Client: The target is a DUF6883 domain-containing protein from Microcystis. Its site mixes hydrophobic side chains with basic and acidic ones, largely on strands and loops. How does a helical minibinder cover the greasy parts while accommodating the charges?

Target sequence: MISATQFEFPLSKANYLLNHTTKAGVGGDKRKFWREVIGFDNPEAIREAILETVSLEILQKQDTTEYGERYRAYVKIRGYSGKLHQIRTVWIILAGEDVVRFVTAVPSSFNQ

Starting binder: MSASEELRRIRRKLGQFILLADSPQAAVDQVPELKAEARAVLSPRTAAAVQVYIEVLEELERFAPEGGDEDAFEALKRRLIQRLERQERQLQ

This is the structural model for those sequences.
Amino acid sequence: MISATQFEFPLSKANYLLNHTTKAGVGGDKRKFWREVIGFDNPEAIREAILETVSLEILQKQDTTEYGERYRAYVKIRGYSGKLHQIRTVWIILAGEDVVRFVTAVPSSFNQ
Amino acid sequence: MSASEELRRIRRKLGQFILLADSPQAAVDQVPELKAEARAVLSPRTAAAVQVYIEVLEELERFAPEGGDEDAFEALKRRLIQRLERQERQLQ
């Protein structure tokens, strides 16, 4: 049973999705997906879209550690082309806290 | 604060840091500060635990230049968390 009372998604985490760069060929560069596939051009829009669709009811616990509990939630976000994209979001409740903290969001590569 | 309490505080901070890390490169940016914190409590009594904390952080550093997919990074985080949990049991 999830006892959290709020969600926390710092703007810096959304900025990472939209603007972080890596070396060519290394992976972890999420900009093409968020900017070109979905069509976001500012971090607050990403943050708002995710927060509008996530809820305690769709969080699925992945594991429990001494330091906190890890969750995922699949959400659907409409891109600028009108297409609905499934996104896997990752969240943490740190031990001793009642806050669901955003970690990252990745496309669902299985067309789910 | 005792050496035992300091080690526990640092281990908790490391565990929470690893859980919250969203990418290898973002995690690596914080490693120098975390190593300094661990080394600040180094003593003959704490050396074994501090070594584990440093090794965990160095695995993150080694992973970041190679990158990898999201599944590989999540697997690394899980292994590092398990290593920290084993260390806690050995100290108690």

Consultant: It starts with leucines from helix 1 against the hydrophobic residues, and acidic side chains from helix 4 against target arginines. All structures and binding effects here are computed predictions, with no laboratory measurement behind them.

Client: What do the binder replacements R12→K and R78→D do? R12 in helix 1 grazes target Y67 and A95, and R78 in helix 4 sits near the like charge of target R70.

Consultant: The design ranks about the same, so the start remains the current lead. K12 brushes target Y67. D78 forms a salt bridge with target R70 but approaches target D63, perhaps trading one repulsion for another.

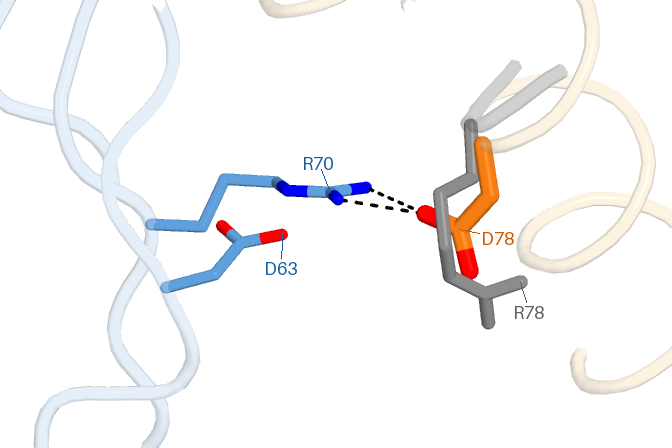
Binder R78→D, with the old side chain gray, the new one orange, and target D63 and R70 blue. Only one of the repeated predictions is pictured each time, with dashes for its possible hydrogen bonds; the text counts only contacts that most of the models share.

Client: What about Q16→K with L84→V? Q16 in helix 1 rests on target L94, and L84 in helix 4 on target Y67.

Consultant: Predicted affinity is far lower. The binder cannot be placed reliably, so there are no contacts to tell whether the added charge or the shorter side chain matters more.

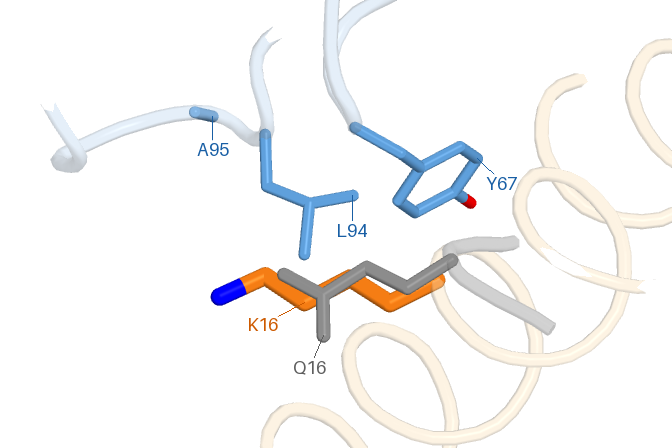
Binder Q16→K beside target Y67, L94 and A95.

Client: And G68→D with E85→S? The binder's loop glycine skims target V26. E85 in helix 4 lies against target E66 and hydrogen-bonds to its backbone, despite their like charges.

Consultant: This pair comes out behind in the prediction. D68 meets target G28 and S85 hydrogen-bonds to target E66, but binder L20 loses contact with target I92. That lost hydrophobic packing may outweigh the relief of repulsion.

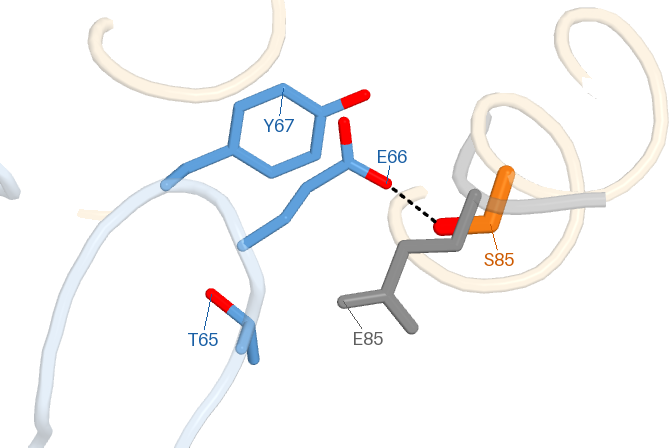
Binder E85→S with target T65, E66 and Y67.

Client: How do L20→Y and E85→L fare? L20 in helix 1 nestles against target I92, L94 and R101, and its backbone hydrogen-bonds to target K13. E85 holds the backbone of target E66.

Consultant: They rank far worse, and no dependable bound arrangement emerges. Tyrosine may be too bulky here, and a leucine side chain cannot supply E85's hydrogen bond, but their effects are not separated.

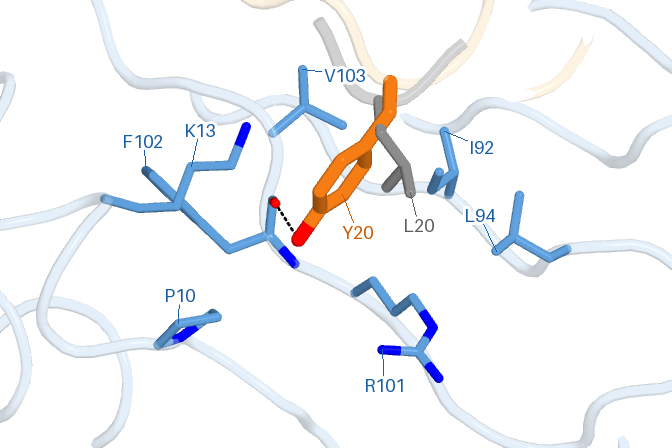
Binder L20→Y among target residues including K13, I92, L94 and R101.

Client: Suppose that leucine, on target I92, L94 and R101, takes L20→E, alongside E88→Y. E88 in helix 4 is near the like charge of target E66.

Consultant: The modelled interface deteriorates sharply, leaving the binder's position uncertain. A plausible cause is the cost of drawing a carboxylate out of water onto a largely hydrophobic patch, though Y88 could contribute.

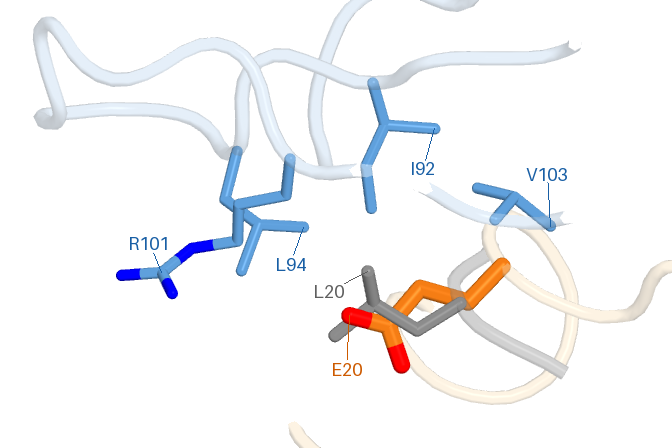
Binder L20→E facing target I92, L94, R101 and V103.

Client: What happens with L60→I and E70→D? L60 in helix 3 has no consistent target contact, while E70 in helix 4 leans on target V106.

Consultant: The pair is predicted to be harmless, with no clear gain, and is not kept. I60 also lacks a regular partner. D70 forms a salt bridge with target K30, so a new ion pair does not necessarily lift a design.

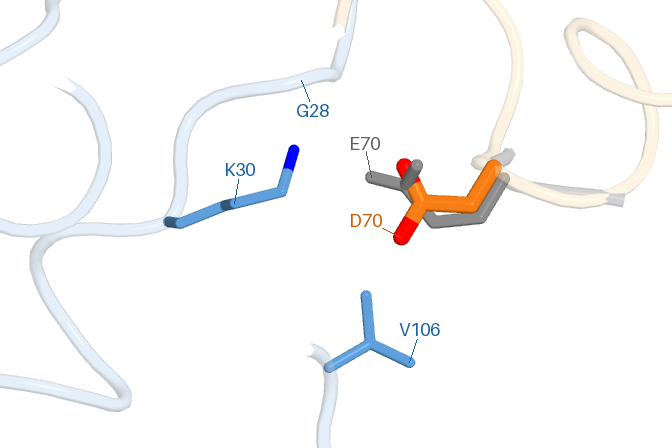
Binder E70→D near target G28, K30 and V106.

Client: And L19→W with Q25→L? L19 in helix 1 fits against target Y67, G68 and I92; Q25 in helix 2 just reaches target H20.

Consultant: The design ranks worse and has no trustworthy placement. Tryptophan may be too large for the space leucine fills, although that is an inference from a paired change.

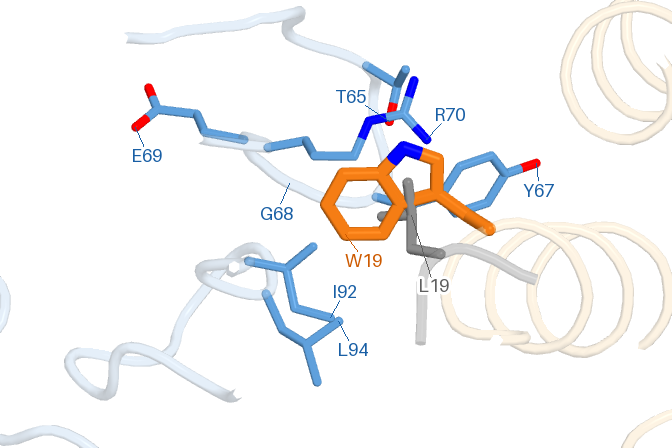
Binder L19→W amid target residues including Y67, G68, R70 and I92.

Client: What of L84→F and E85→A? These helix 4 neighbours touch target Y67 and E66, respectively.

Consultant: Predicted affinity is lower, and the binding geometry is unresolved. Alanine gives up the side-chain hydrogen bond and phenylalanine needs more room, so either might disturb the fit along this target loop.

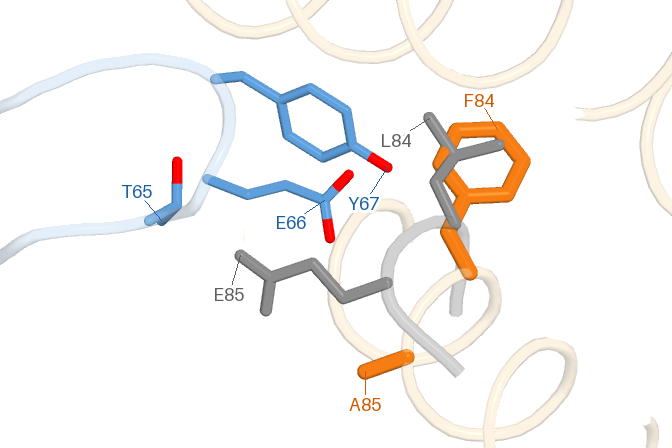
Binder L84→F and E85→A alongside target T65, E66 and Y67.

Client: What does D22→S do? D22, in the loop after helix 1, forms a salt bridge with target K13 and touches target V103.

Consultant: Predicted affinity is far higher, and this design becomes the current lead. S22 hydrogen-bonds to the backbone of target V103. As the only replacement, it earns the credit. A small, neutral hydroxyl probably settles against the target strand more easily than a strongly hydrated carboxylate does.

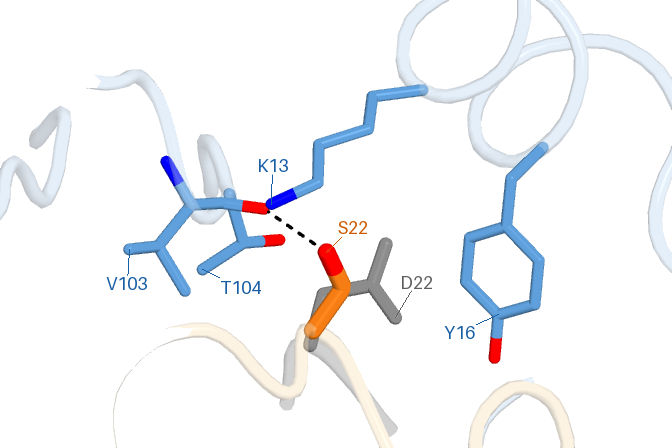
Binder D22→S with target K13, Y16, V103 and T104.

Client: On that background, how about E70→D with K77→Q? Both are in helix 4, where E70 rests on target V106 and K77 grazes target V103.

Consultant: The modelled interface improves, and both carry forward. D70 pairs with target K30 while still touching V106, and Q77 hydrogen-bonds to target R70. That arginine also gains packing from binder E74 and is no longer close to binder R78. Since E70→D made little difference in its earlier pairing, removing positive charge near target R70 may be what helps, but neither replacement is isolated.

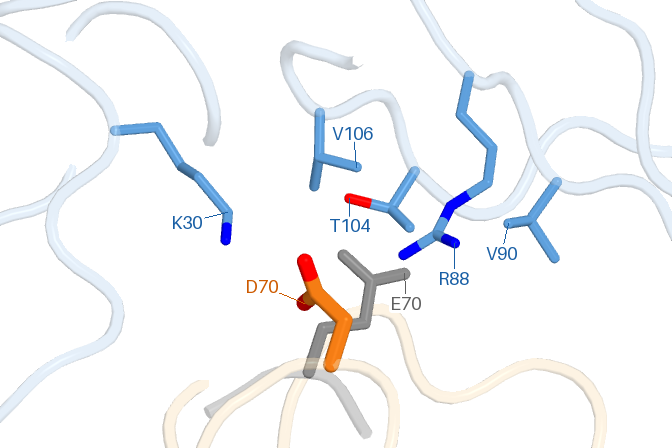
Binder E70→D with target K30, R88, V90, T104 and V106.

Client: What about L19→M and L84→P? Both leucines touch target Y67, and L19 also meets target G68 and I92.

Consultant: The design falls far behind the current lead in the prediction. M19 lies against target R70, and P84 has no stable target contact. Despite some new contacts elsewhere, binder L20 loses target I92 and L94. Proline may distort helix 4, and methionine may shift the hydrophobic packing.

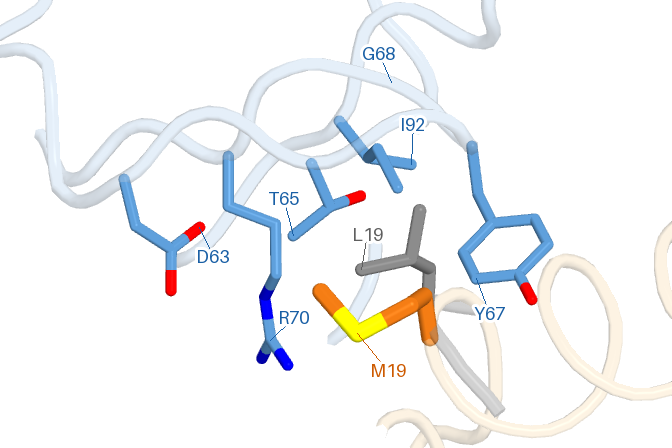
Binder L19→M near target residues including Y67, G68, R70 and I92.

Client: And G15→R with G67→N? G15 in helix 1 lightly touches target Y67, and G67, in a binder loop, skims target V26 and G27.

Consultant: Together they are predicted to be very harmful, and no reliable complex results. Glycine permits close approach and unusual backbone angles, so either position may have trouble accepting these side chains.

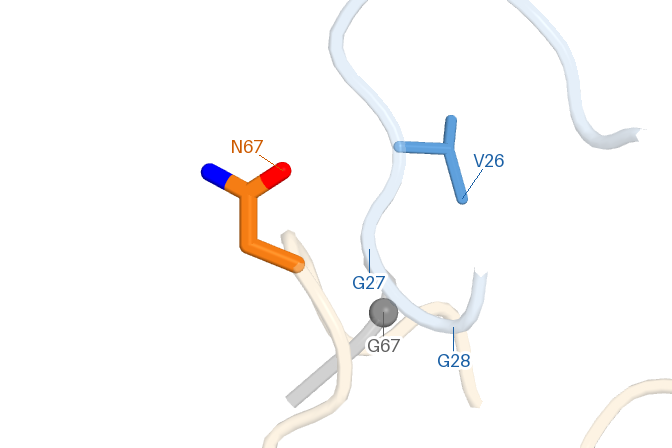
Binder G67→N, overlaid on the earlier design's pose, beside target V26, G27 and G28.

Client: How do R11→F and R78→K fare? In the current lead, R11 in helix 1 forms a salt bridge with target E66, and both touches and hydrogen-bonds to target Y67. R78 pairs with target D63.

Consultant: This design ranks better and takes over as the current lead. F11 only brushes target Y67, and K78 rests against target D63. Binder R12 and E85 now pack against target Y67, and E88 hydrogen-bonds to it. The replacements' own contacts do not explain the gain, which may come from this closer fit around the tyrosine.

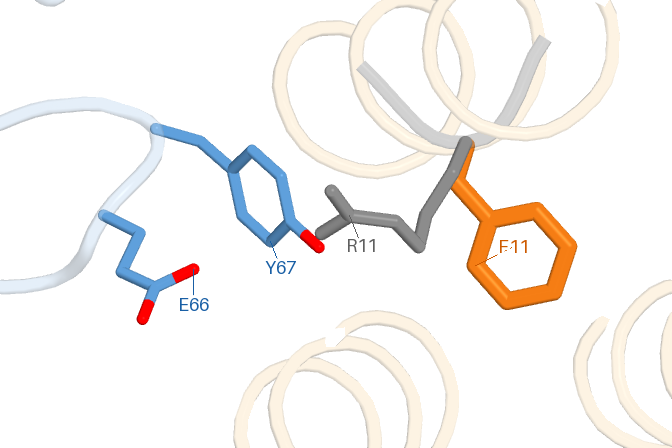
Binder R11→F next to target E66 and Y67.

Client: What does E88→P do? E88 has that hydrogen bond to target Y67 but remains near the negative charge of target E66.

Consultant: Predicted affinity is essentially unchanged, so E88 stays. P88 makes no lasting target contact, binder E85 loses target Y67, and binder Q25 loses target T22. Less repulsion may offset those losses, and proline may be tolerable so near the chain's end.

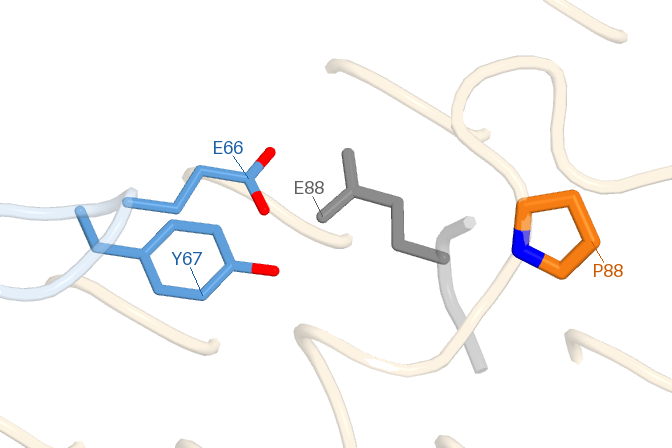
Binder E88→P with target E66 and Y67.

Client: What about L19→H with E85→D? L19 sits on target Y67, G68 and I92. E85 touches target E66 and Y67 and bonds to the former's backbone.

Consultant: The design ranks far worse, with no credible docked position. Histidine may be too polar for leucine's place, and aspartate too short to preserve the hydrogen bond.

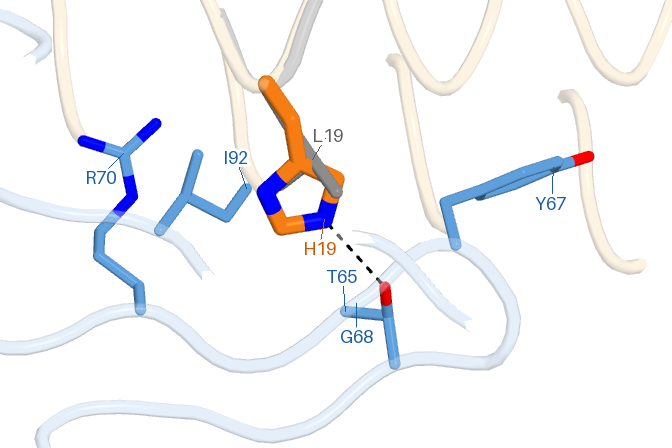
Binder L19→H among target T65, Y67, G68, R70 and I92.

Client: And L20→E with K78→Q? L20 contacts target I92, L94 and R101, with its backbone bonded to target K13; K78 touches target D63.

Consultant: The pair is predicted to be harmful. E20 keeps the backbone bond and target I92 but loses L94 and R101. Q78 hydrogen-bonds to target D63, binder Q16 reaches target Y67, and binder L19's backbone bonds to target R70. These additions apparently cannot make up for leucine's packing.

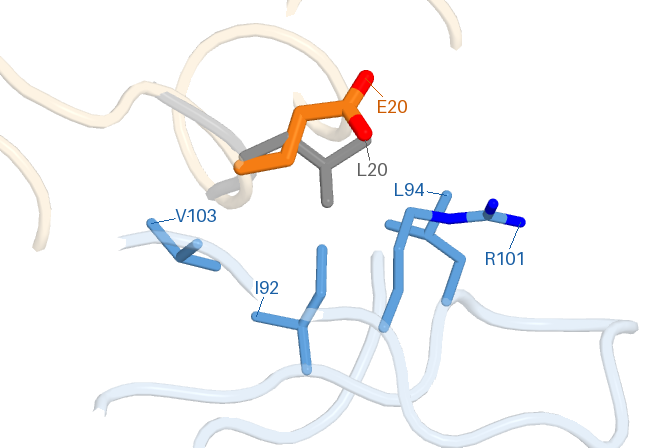
Binder L20→E against target I92, L94, R101 and V103.

Client: Which design is best overall?

Consultant: The one carrying R11→F, D22→S, E70→D, K77→Q and R78→K. It ranks far better than the start, and its interface is predicted with confidence.

Final binder: MSASEELRRIFRKLGQFILLASSPQAAVDQVPELKAEARAVLSPRTAAAVQVYIEVLEELERFAPEGGDDDAFEALQKRLIQRLERQERQLQ

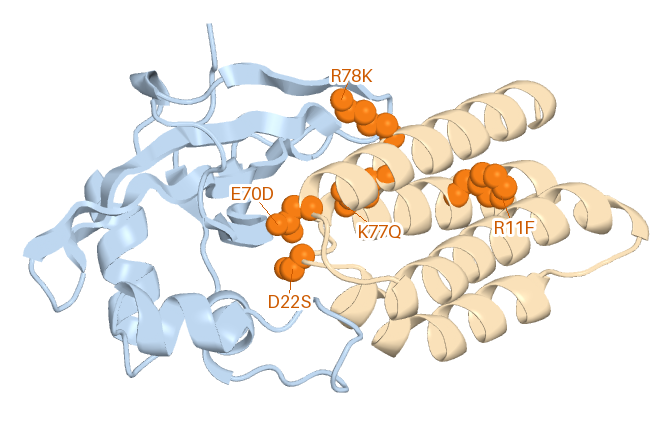
The final complex, with the target pale blue, the binder pale orange, and side chains that differ from the start as orange spheres.

Client: So what does this target want from a binder?

Consultant: The predictions favor leucines at binder positions 19 and 20, covering target Y67, I92 and L94. The clearest evidence is for serine over aspartate at 22, which in the final design hydrogen-bonds to target K13 and the V103 backbone.

Along helix 4, they favor acids at 70, 71 and 74 facing target K30, R88, R70 and R72, with a neutral glutamine at 77. Binder I81 and L84 provide hydrophobic contact with target Y67, while E85 reaches the backbone of target E66.

Designs rank worse with tryptophan, methionine or histidine at binder position 19, tyrosine or glutamate at 20, the replacements tried at 84 and 85, or larger residues at both glycines 15 and 67. Those are the changes to avoid, bearing in mind that each warning comes from paired replacements.